# Fitting a nanobody to a STAS/SEC14 domain

An arginine stands in a loop beside the helices of this binding site, offering both hydrogen-bond partners and a long side chain to rest against. It belongs to the target, a STAS/SEC14 domain-containing protein from an unclassified Pseudoalteromonas.

Target sequence: MFKPHGEWFYKISPPCVFIEFRGCVNKEAFVDFTNKIADEITGNSIKNLHHLIINVKQFELATAESVHIAKAYFETVKSRGYKQVDYVAPNSVAQSLIESVWKDSGLKVTFHKDINSFLEINPQCEEMRAWLESAT

Starting nanobody: QVQLQESGGGLVQAGGSLRLSCAASGSTFIFKRMGWYRQAPGKLRELVAAIKYNGSTKYADSVKGRFTISRDNAKNTVYLQMNSLKAEDTAVYYCNAELAGLGPPIDYWGQGTQVTVSS

A model of the two together, with the target as the first chain:
């Protein structure tokens, strides 16, 4: 059994869920993230979540175990009503990993070089620029 | 695609013990909460015990001190050690697993295993 490693942050602004992962993420950290965000969604009766934005600028690596768990976790997001998934600033290793995680999800995953590129295509998210920039 | 398989039920004399097991098959999910419910004839299904991923537990008052819930996160398996069994513990015991997510939680249920306590 290992302690959580890696960092995560999120902000929910319906219809969007913004997430950042930093460093080397293990299973324990991923599980902590999933429990915390589920508690907030349930505890505040948050509805109509359709768009995931995941900032990976400071993400380095994930363990094989955490990749398998992330894949299983994200397989349910389409059935939960999510329609759009955007990743911001992946390195090449991260992009390959993310493609593997989402392969069977049935959702289109789009990769953006940086925050500016993401916001050019998603201007409806401009109000989140400060959050996206401060979390990086 | 997630399936929960209960085992360990059966016939036991009052004062005896049983250990129920429930494994989630065909999945690598990590469940926020796993637990056991039971339903006796003519009664509503009731919570017996639950355990969160972090190990915190909850018990029905009628089983406190006699039953112990535990989980093996690596195997996605939950256990119920039932000691000092009484006739009123006779019921079908159902495994439950709650998947946390980016929306409402999803509950999975097993088919149930019969526990019968005879005097």
């Amino acid at each position: 059994m290992f302690k959580p490693h890696g960092e995560w942050f999120y902000k929910i602004s319906p219809p969007c869920v913004f997430i950042e992962f930093r460093g080397c993420v293990n299973k324990e950290a991923f599980v902590d993230f999933t429990n915390k965000i589920a508690d907030e969604i349930t505890g505040n009766s948050i509805k109509n979540l359709h768009h995931l934005i995941i900032n990976v600028k400071q993400f380095e690596l994930a363990t094989a175990e955490s990749v398998h768990i992330a894949k299983a976790y994200f397989e349910t997001v389409k059935s939960r009503g999510y329609k759009q998934v955007d990743y911001v600033a992946p390195n090449s290793v991260a992009q390959s990993l993310i493609e593997s995680v989402w392969k069977d999800s049935g959702l289109k995953v789009t990769f953006h070089k940086d925050i500016n590129s993401f916001l050019e295509i998603n201007p409806q998210c401009e109000e989140m620029r400060a959050w996206l920039e401060s979390a990086t | 695609q997630v399936q929960l398989q209960e085992s360990g039920g059966g016939l036991v004399q009052a004062g005896g013990s049983l250990r129920l097991s429930c494994a989630a098959s065909g999945s690598t999910f990590i469940f926020k909460r796993m637990g056991w419910y039971r339903q006796a004839p003519g009664k509503l299904r009731e919570l017996v015990a639950a355990i969160k991923y972090n190990g915190s537990t909850k018990y029905a008052d009628s089983v406190k001190g006699r039953f112990t819930i535990s989980r093996d996160n690596a195997k996605n398996t939950v256990y119920l050690q039932m000691n000092s069994l009484k006739a009123e513990d006779t019921a079908v015991y159902y495994c439950n697993a709650e998947l946390a997510g980016l929306g409402p939680p999803i509950d999975y249920w097993g088919q149930g295993t019969q526990v019968t306590v005879s005097s």

Every structure and outcome here comes from computation, with nothing measured. Residues are numbered sequentially along each chain, without an antibody numbering scheme.

The arginine is target R80. At the start, the binder's CDR3 loop hydrogen-bonds to it through the backbone at G103 and P104, while CDR1 and CDR2 lie against the helices. Each trial mutates the working design, the best binder so far.

## CDR3 between the helices and the R80 loop

Trial 1 changes the binder by A100N, replacing an alanine that only grazes target T34, A38, Y73 and R80. The prediction is no net effect on binding, so alanine stays. Asparagine meets target A38 and makes a backbone hydrogen bond to R80, but these contacts bring no evident advantage.

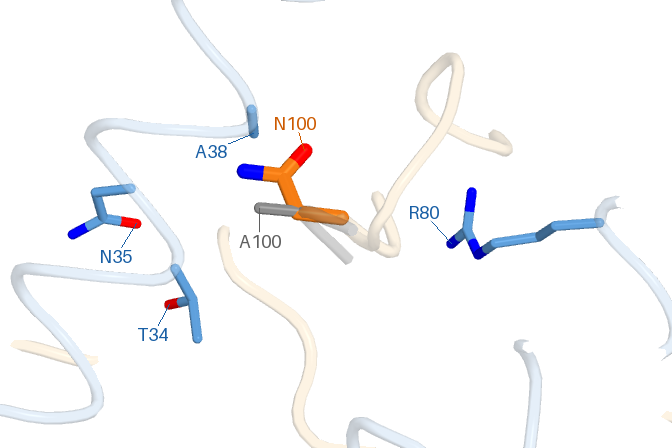
A100N near target T34, N35, A38 and R80, with the old side chain gray, the new one orange and target residues blue. The close-ups each come from a single predicted structure, whose polar contacts are dashed; some don't hold up in repeat predictions, and the text doesn't count them.

Trial 2, A100G/L102R, alters that alanine and a leucine nestled among target I37, L52, Y73, F74 and Y82. Computed against the working design, the outcome is negative for binding, and the pair is dropped. No reliable pose emerges. A charge probably suits this hydrophobic pocket poorly, though glycine could also loosen the loop.

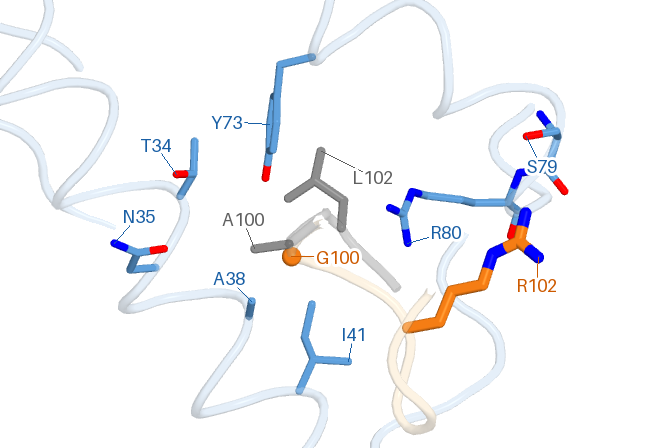
A100G/L102R overlaid on the earlier pose, near target T34, I41, Y73 and R80.

Trial 3 places A100L at the same lightly engaged alanine. When it is introduced, predicted binding improves, and the mutation is kept. Leucine reaches target T34 and Y73, plausibly filling space that alanine leaves empty. The pose also shifts, costing binder K32 its salt bridge with target D39.

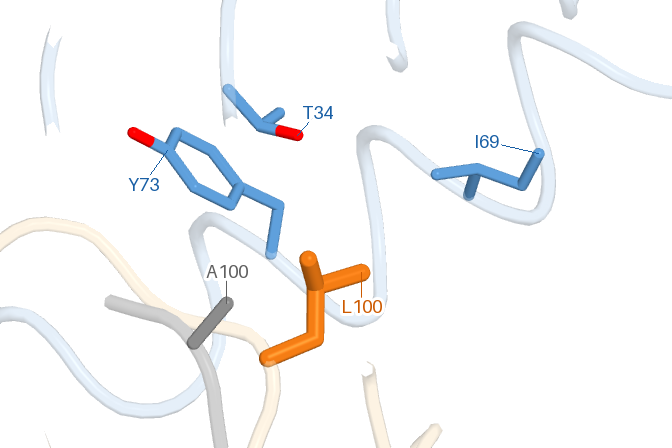
A100L near target T34, I69 and Y73, with the old binder overlaid on the new pose.

Trial 4, G103M/I106E, replaces a glycine that brushes target I41 and R80 and an isoleucine resting on R80. According to the model, the pair greatly decreases binding and is discarded. The complex is too uncertain to inspect, but crowding at 103 or lost nonpolar contact at 106 could contribute.

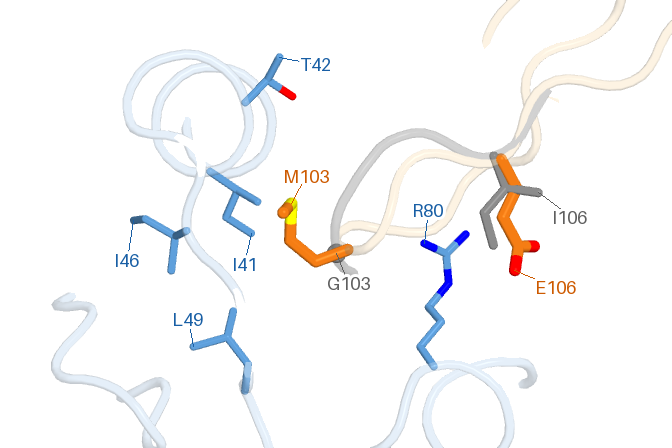
G103M/I106E overlaid on the earlier pose, near target I41, T42, L49 and R80.

Trial 5, L100V/G103R, changes that glycine and the leucine touching target T34 and Y73. With both present, modelled binding appears sharply diminished, so neither is kept. There is no dependable pose. Valine may reach too little, or arginine may not fit where glycine does.

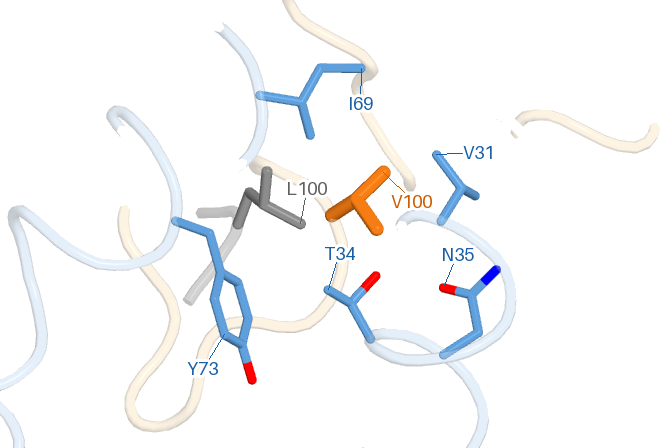
L100V with target V31, T34, I69 and Y73.

Trial 6, L102I/P104R, alters the pocket leucine and a proline lying against target I41. If the binder takes on both, its engagement is expected to be severely impaired, and they are set aside. The model cannot place this variant confidently, so altered branching at 102 and added charge at 104 both remain suspects.

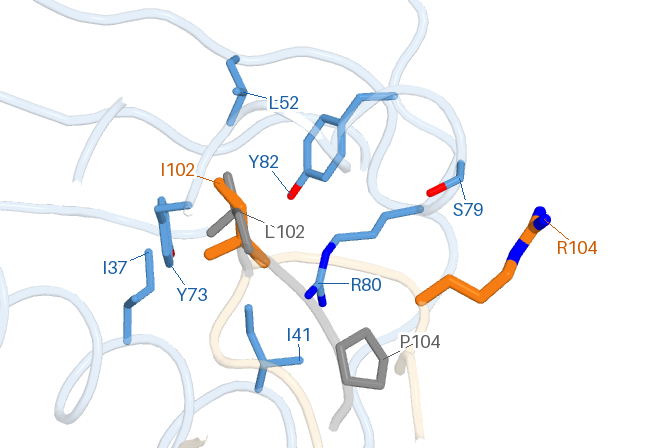
L102I/P104R with target I37, I41, Y73, R80 and Y82.

Trial 7 changes the binder by P104D alone, at the proline beside target I41. Predicted binding is essentially unchanged, and proline stays. Aspartate retains the backbone hydrogen bond to target R80 and forms a salt bridge with K47, which may offset the lost packing.

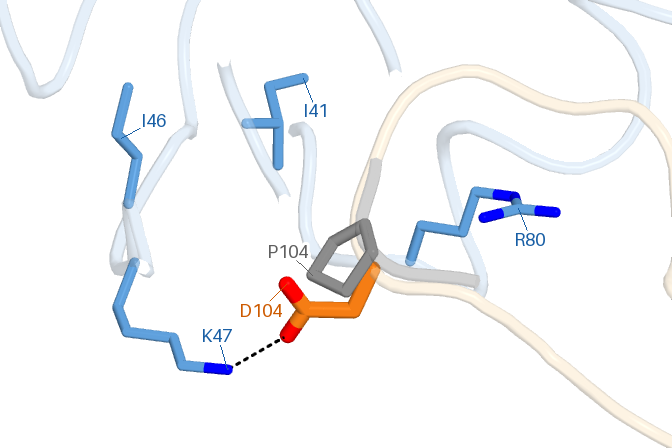
P104D with target I41, I46, K47 and R80.

## The helical face and the hydrophobic pocket

Trial 8, Y53T, shortens a CDR2 tyrosine that now leans on target I69. Against the working design, the computed outcome is negative for binding, so tyrosine remains. No trustworthy pose results; threonine may be too short to reach the helices.

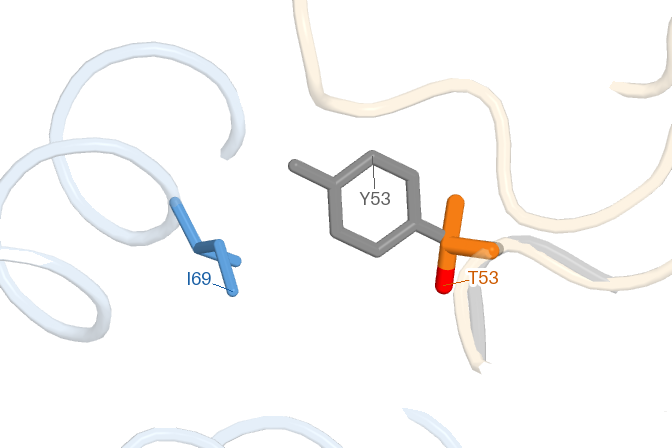
Y53T overlaid on the earlier pose, beside target I69.

Trial 9, L102M, replaces the CDR3 leucine enclosed by target I37, L52, Y73 and Y82. When methionine is introduced, predicted binding is greatly weakened, and it is rejected. The pose is uncertain, but hydrophobicity alone seems insufficient here.

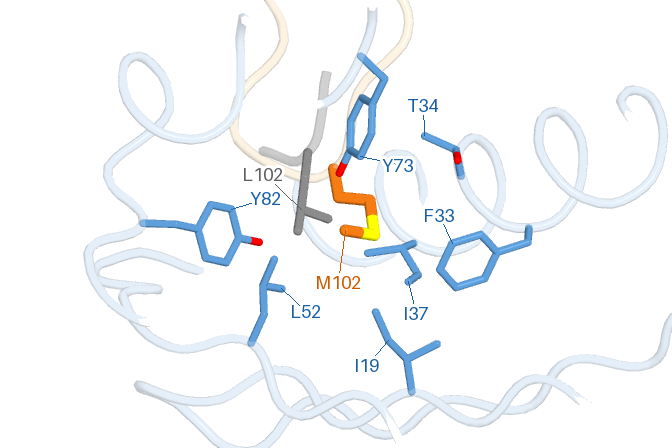
L102M with target I19, I37, L52, Y73 and Y82.

Trial 10 tries L102V among the same pocket residues. According to the model, it strongly decreases binding and is not kept. Again there is no reliable structure. Valine branches next to the backbone, which may suit neither the pocket's shape nor the loop's.

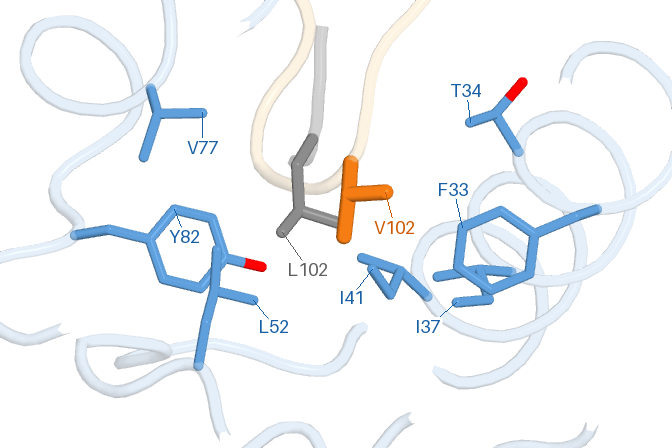
L102V with target I37, L52, V77 and Y82.

Trial 11, K32Y/K52D, replaces two binder lysines. K32 in CDR1 skims target T34, N35 and A38, while K52 in CDR2 has no consistent partner. With these mutations, modelled binding appears greatly enhanced, and both are carried forward.

Binder D52 now touches target N35, whereas Y32 makes no lasting contact. The pose shifts: binder I30 gains target K27 and V31, binder F31 gains target F30, and binder L100 leaves target T34 and Y73. Removing the lysines may let the loops settle more favorably, but neither mutation can be credited alone.

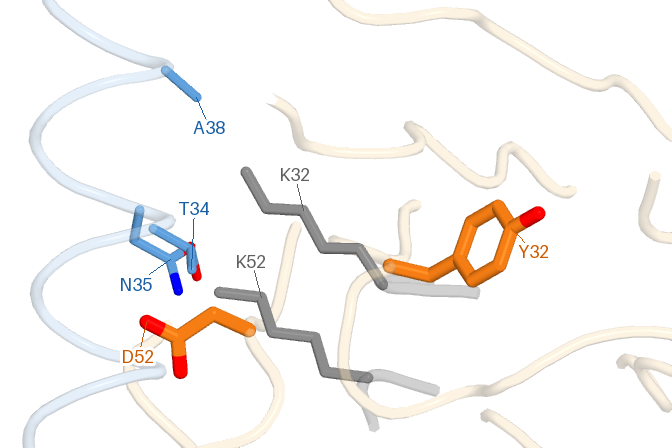
K32Y/K52D with target T34, N35 and A38.

Trial 12, G103I, enlarges the CDR3 glycine that lightly touches target I41 and R80. If the binder takes it on, engagement is predicted to be heavily impaired, so glycine stays. No convincing pose is found. Together with the paired methionine and arginine mutations, this suggests a need for glycine's small size or backbone freedom.

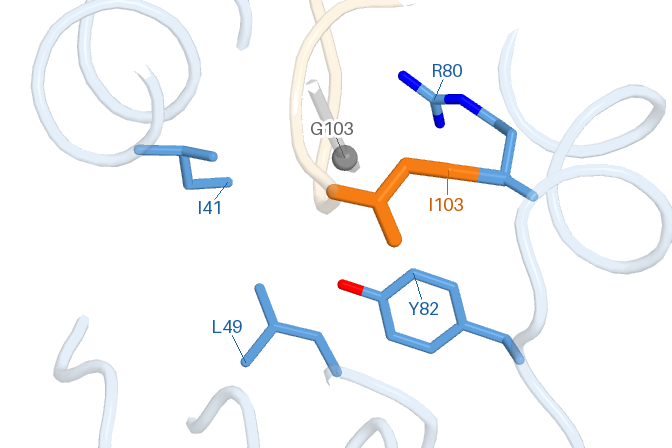
G103I with target I41, L49, R80 and Y82.

Trial 13 changes the binder by L102P, where leucine contacts target I37, L52, Y73, F74 and Y82. What follows is a predicted enhancement of binding, and proline joins the working design. It sits against target I19, I37 and Y73 and keeps the backbone hydrogen bond to Y82, while binder F31 and L99 gain target T76. Its ring may hold the loop in a useful shape that methionine and valine cannot enforce.

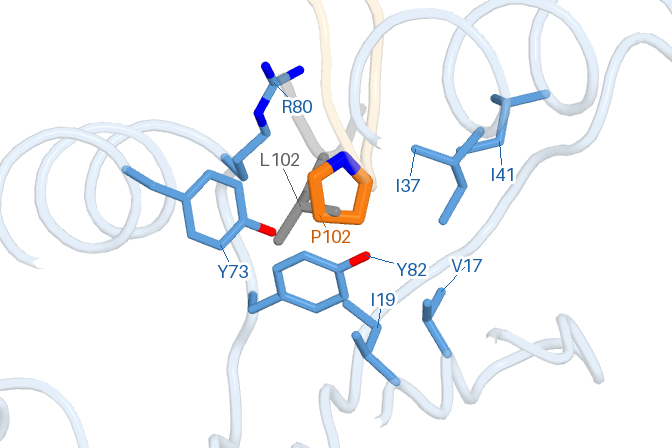
L102P with target I19, I37, Y73 and Y82.

## Across the site from K27 to R80

Trial 14, D52E/I106W, lengthens the aspartate against target N35 and enlarges the isoleucine against target S79 and R80. The computed outcome is strongly negative for binding, and the pair is dropped. Tryptophan keeps the same neighbors, but glutamate hardly reaches target N35, the pose moves, and binder R33 loses its hydrogen bond to that asparagine. Either larger side chain could be displacing the binder.

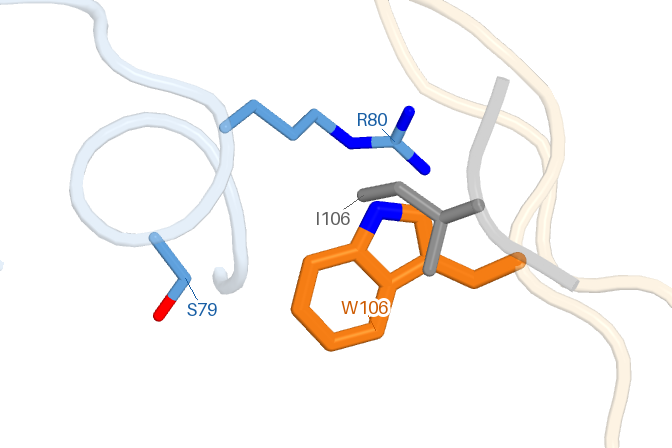
I106W with target S79 and R80.

Trial 15, I30L/L99A, alters a CDR1 isoleucine touching target K27 and I69 and a CDR3 leucine touching target T76 and R80. When both are introduced, predicted binding improves, and they are kept. Binder L30 contacts target K27 and V31, A99 retains the backbone hydrogen bond to target R80, and binder N54 gains one to the backbone of target E28. The pair may seat the binder better on that helix, though their separate contributions are unknown.

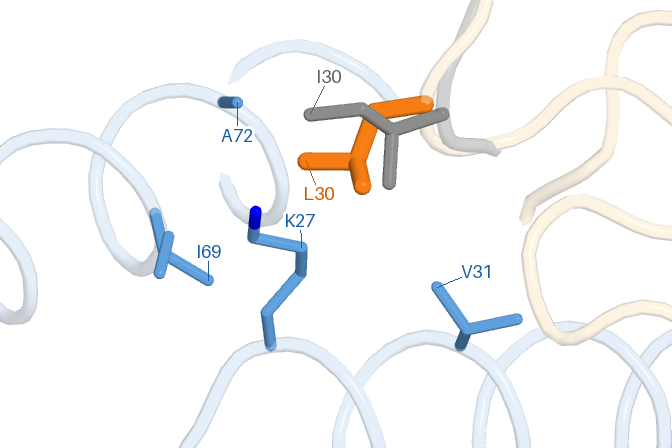
I30L with target K27, V31, I69 and A72.

Trial 16, Y53L/P102L, replaces a tyrosine now against target K27 and V31 and a proline now against target V77. In their presence, modelled binding appears diminished, so neither is adopted. Binder L53 meets target V31, T34 and N35, and L102 refills the pocket, but binder F31 loses target V31 and T76, and binder D52 loses target N35. Those losses may outweigh the local gains.

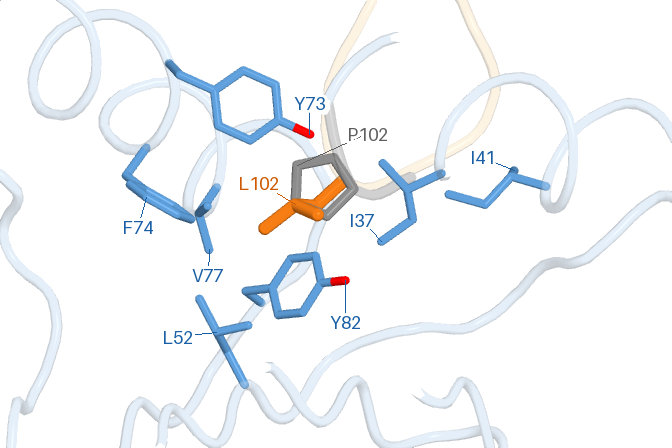
P102L with target I37, L52, Y73, V77 and Y82.

## The whole interface

The best design comes from trial 15. It carries I30L/K32Y/K52D/L99A/A100L/L102P, has a confidently modelled interface, and is predicted to bind far better than the start.

Final nanobody: QVQLQESGGGLVQAGGSLRLSCAASGSTFLFYRMGWYRQAPGKLRELVAAIDYNGSTKYADSVKGRFTISRDNAKNTVYLQMNSLKAEDTAVYYCNAEALGPGPPIDYWGQGTQVTVSS

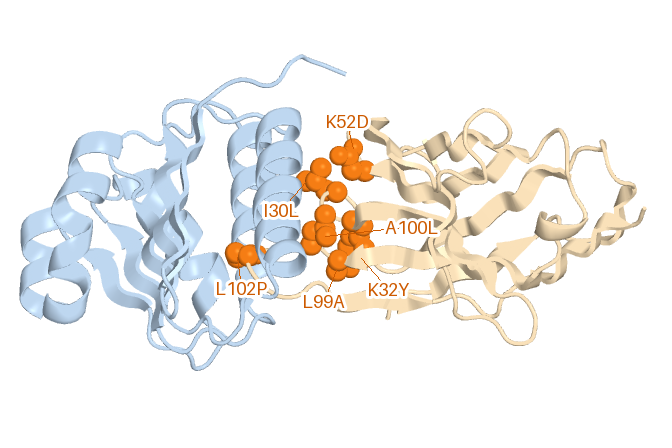
The final complex, with the target pale blue, the binder pale orange and side chains that differ from the start as orange spheres.

The predictions favor a CDR3 that holds the target loop through backbone hydrogen bonds, from binder 99, 100 and 104 to target R80 and from binder 102 to target Y82. They prefer leucine at 100, proline at 102 and glycine at 103, with binder I106 resting on target R80. Alanine suffices at 99, and 104 accepts proline or aspartate.

On the helices, the favored design surrounds target V31 with nonpolar and aromatic binder residues L30, F31 and Y53. Polar side chains complete the face: binder R33 pairs with target N35 and D39, binder D52 with target N35, and binder N54 with target E28 and D32.

The predictions argue against bulk at binder 103, methionine or valine at 102, and threonine at 53. Arginine at 102 or 104, glutamate at 52 or 106, tryptophan at 106, and the original lysines at 32 and 52 also merit caution, although that evidence comes only from paired mutations.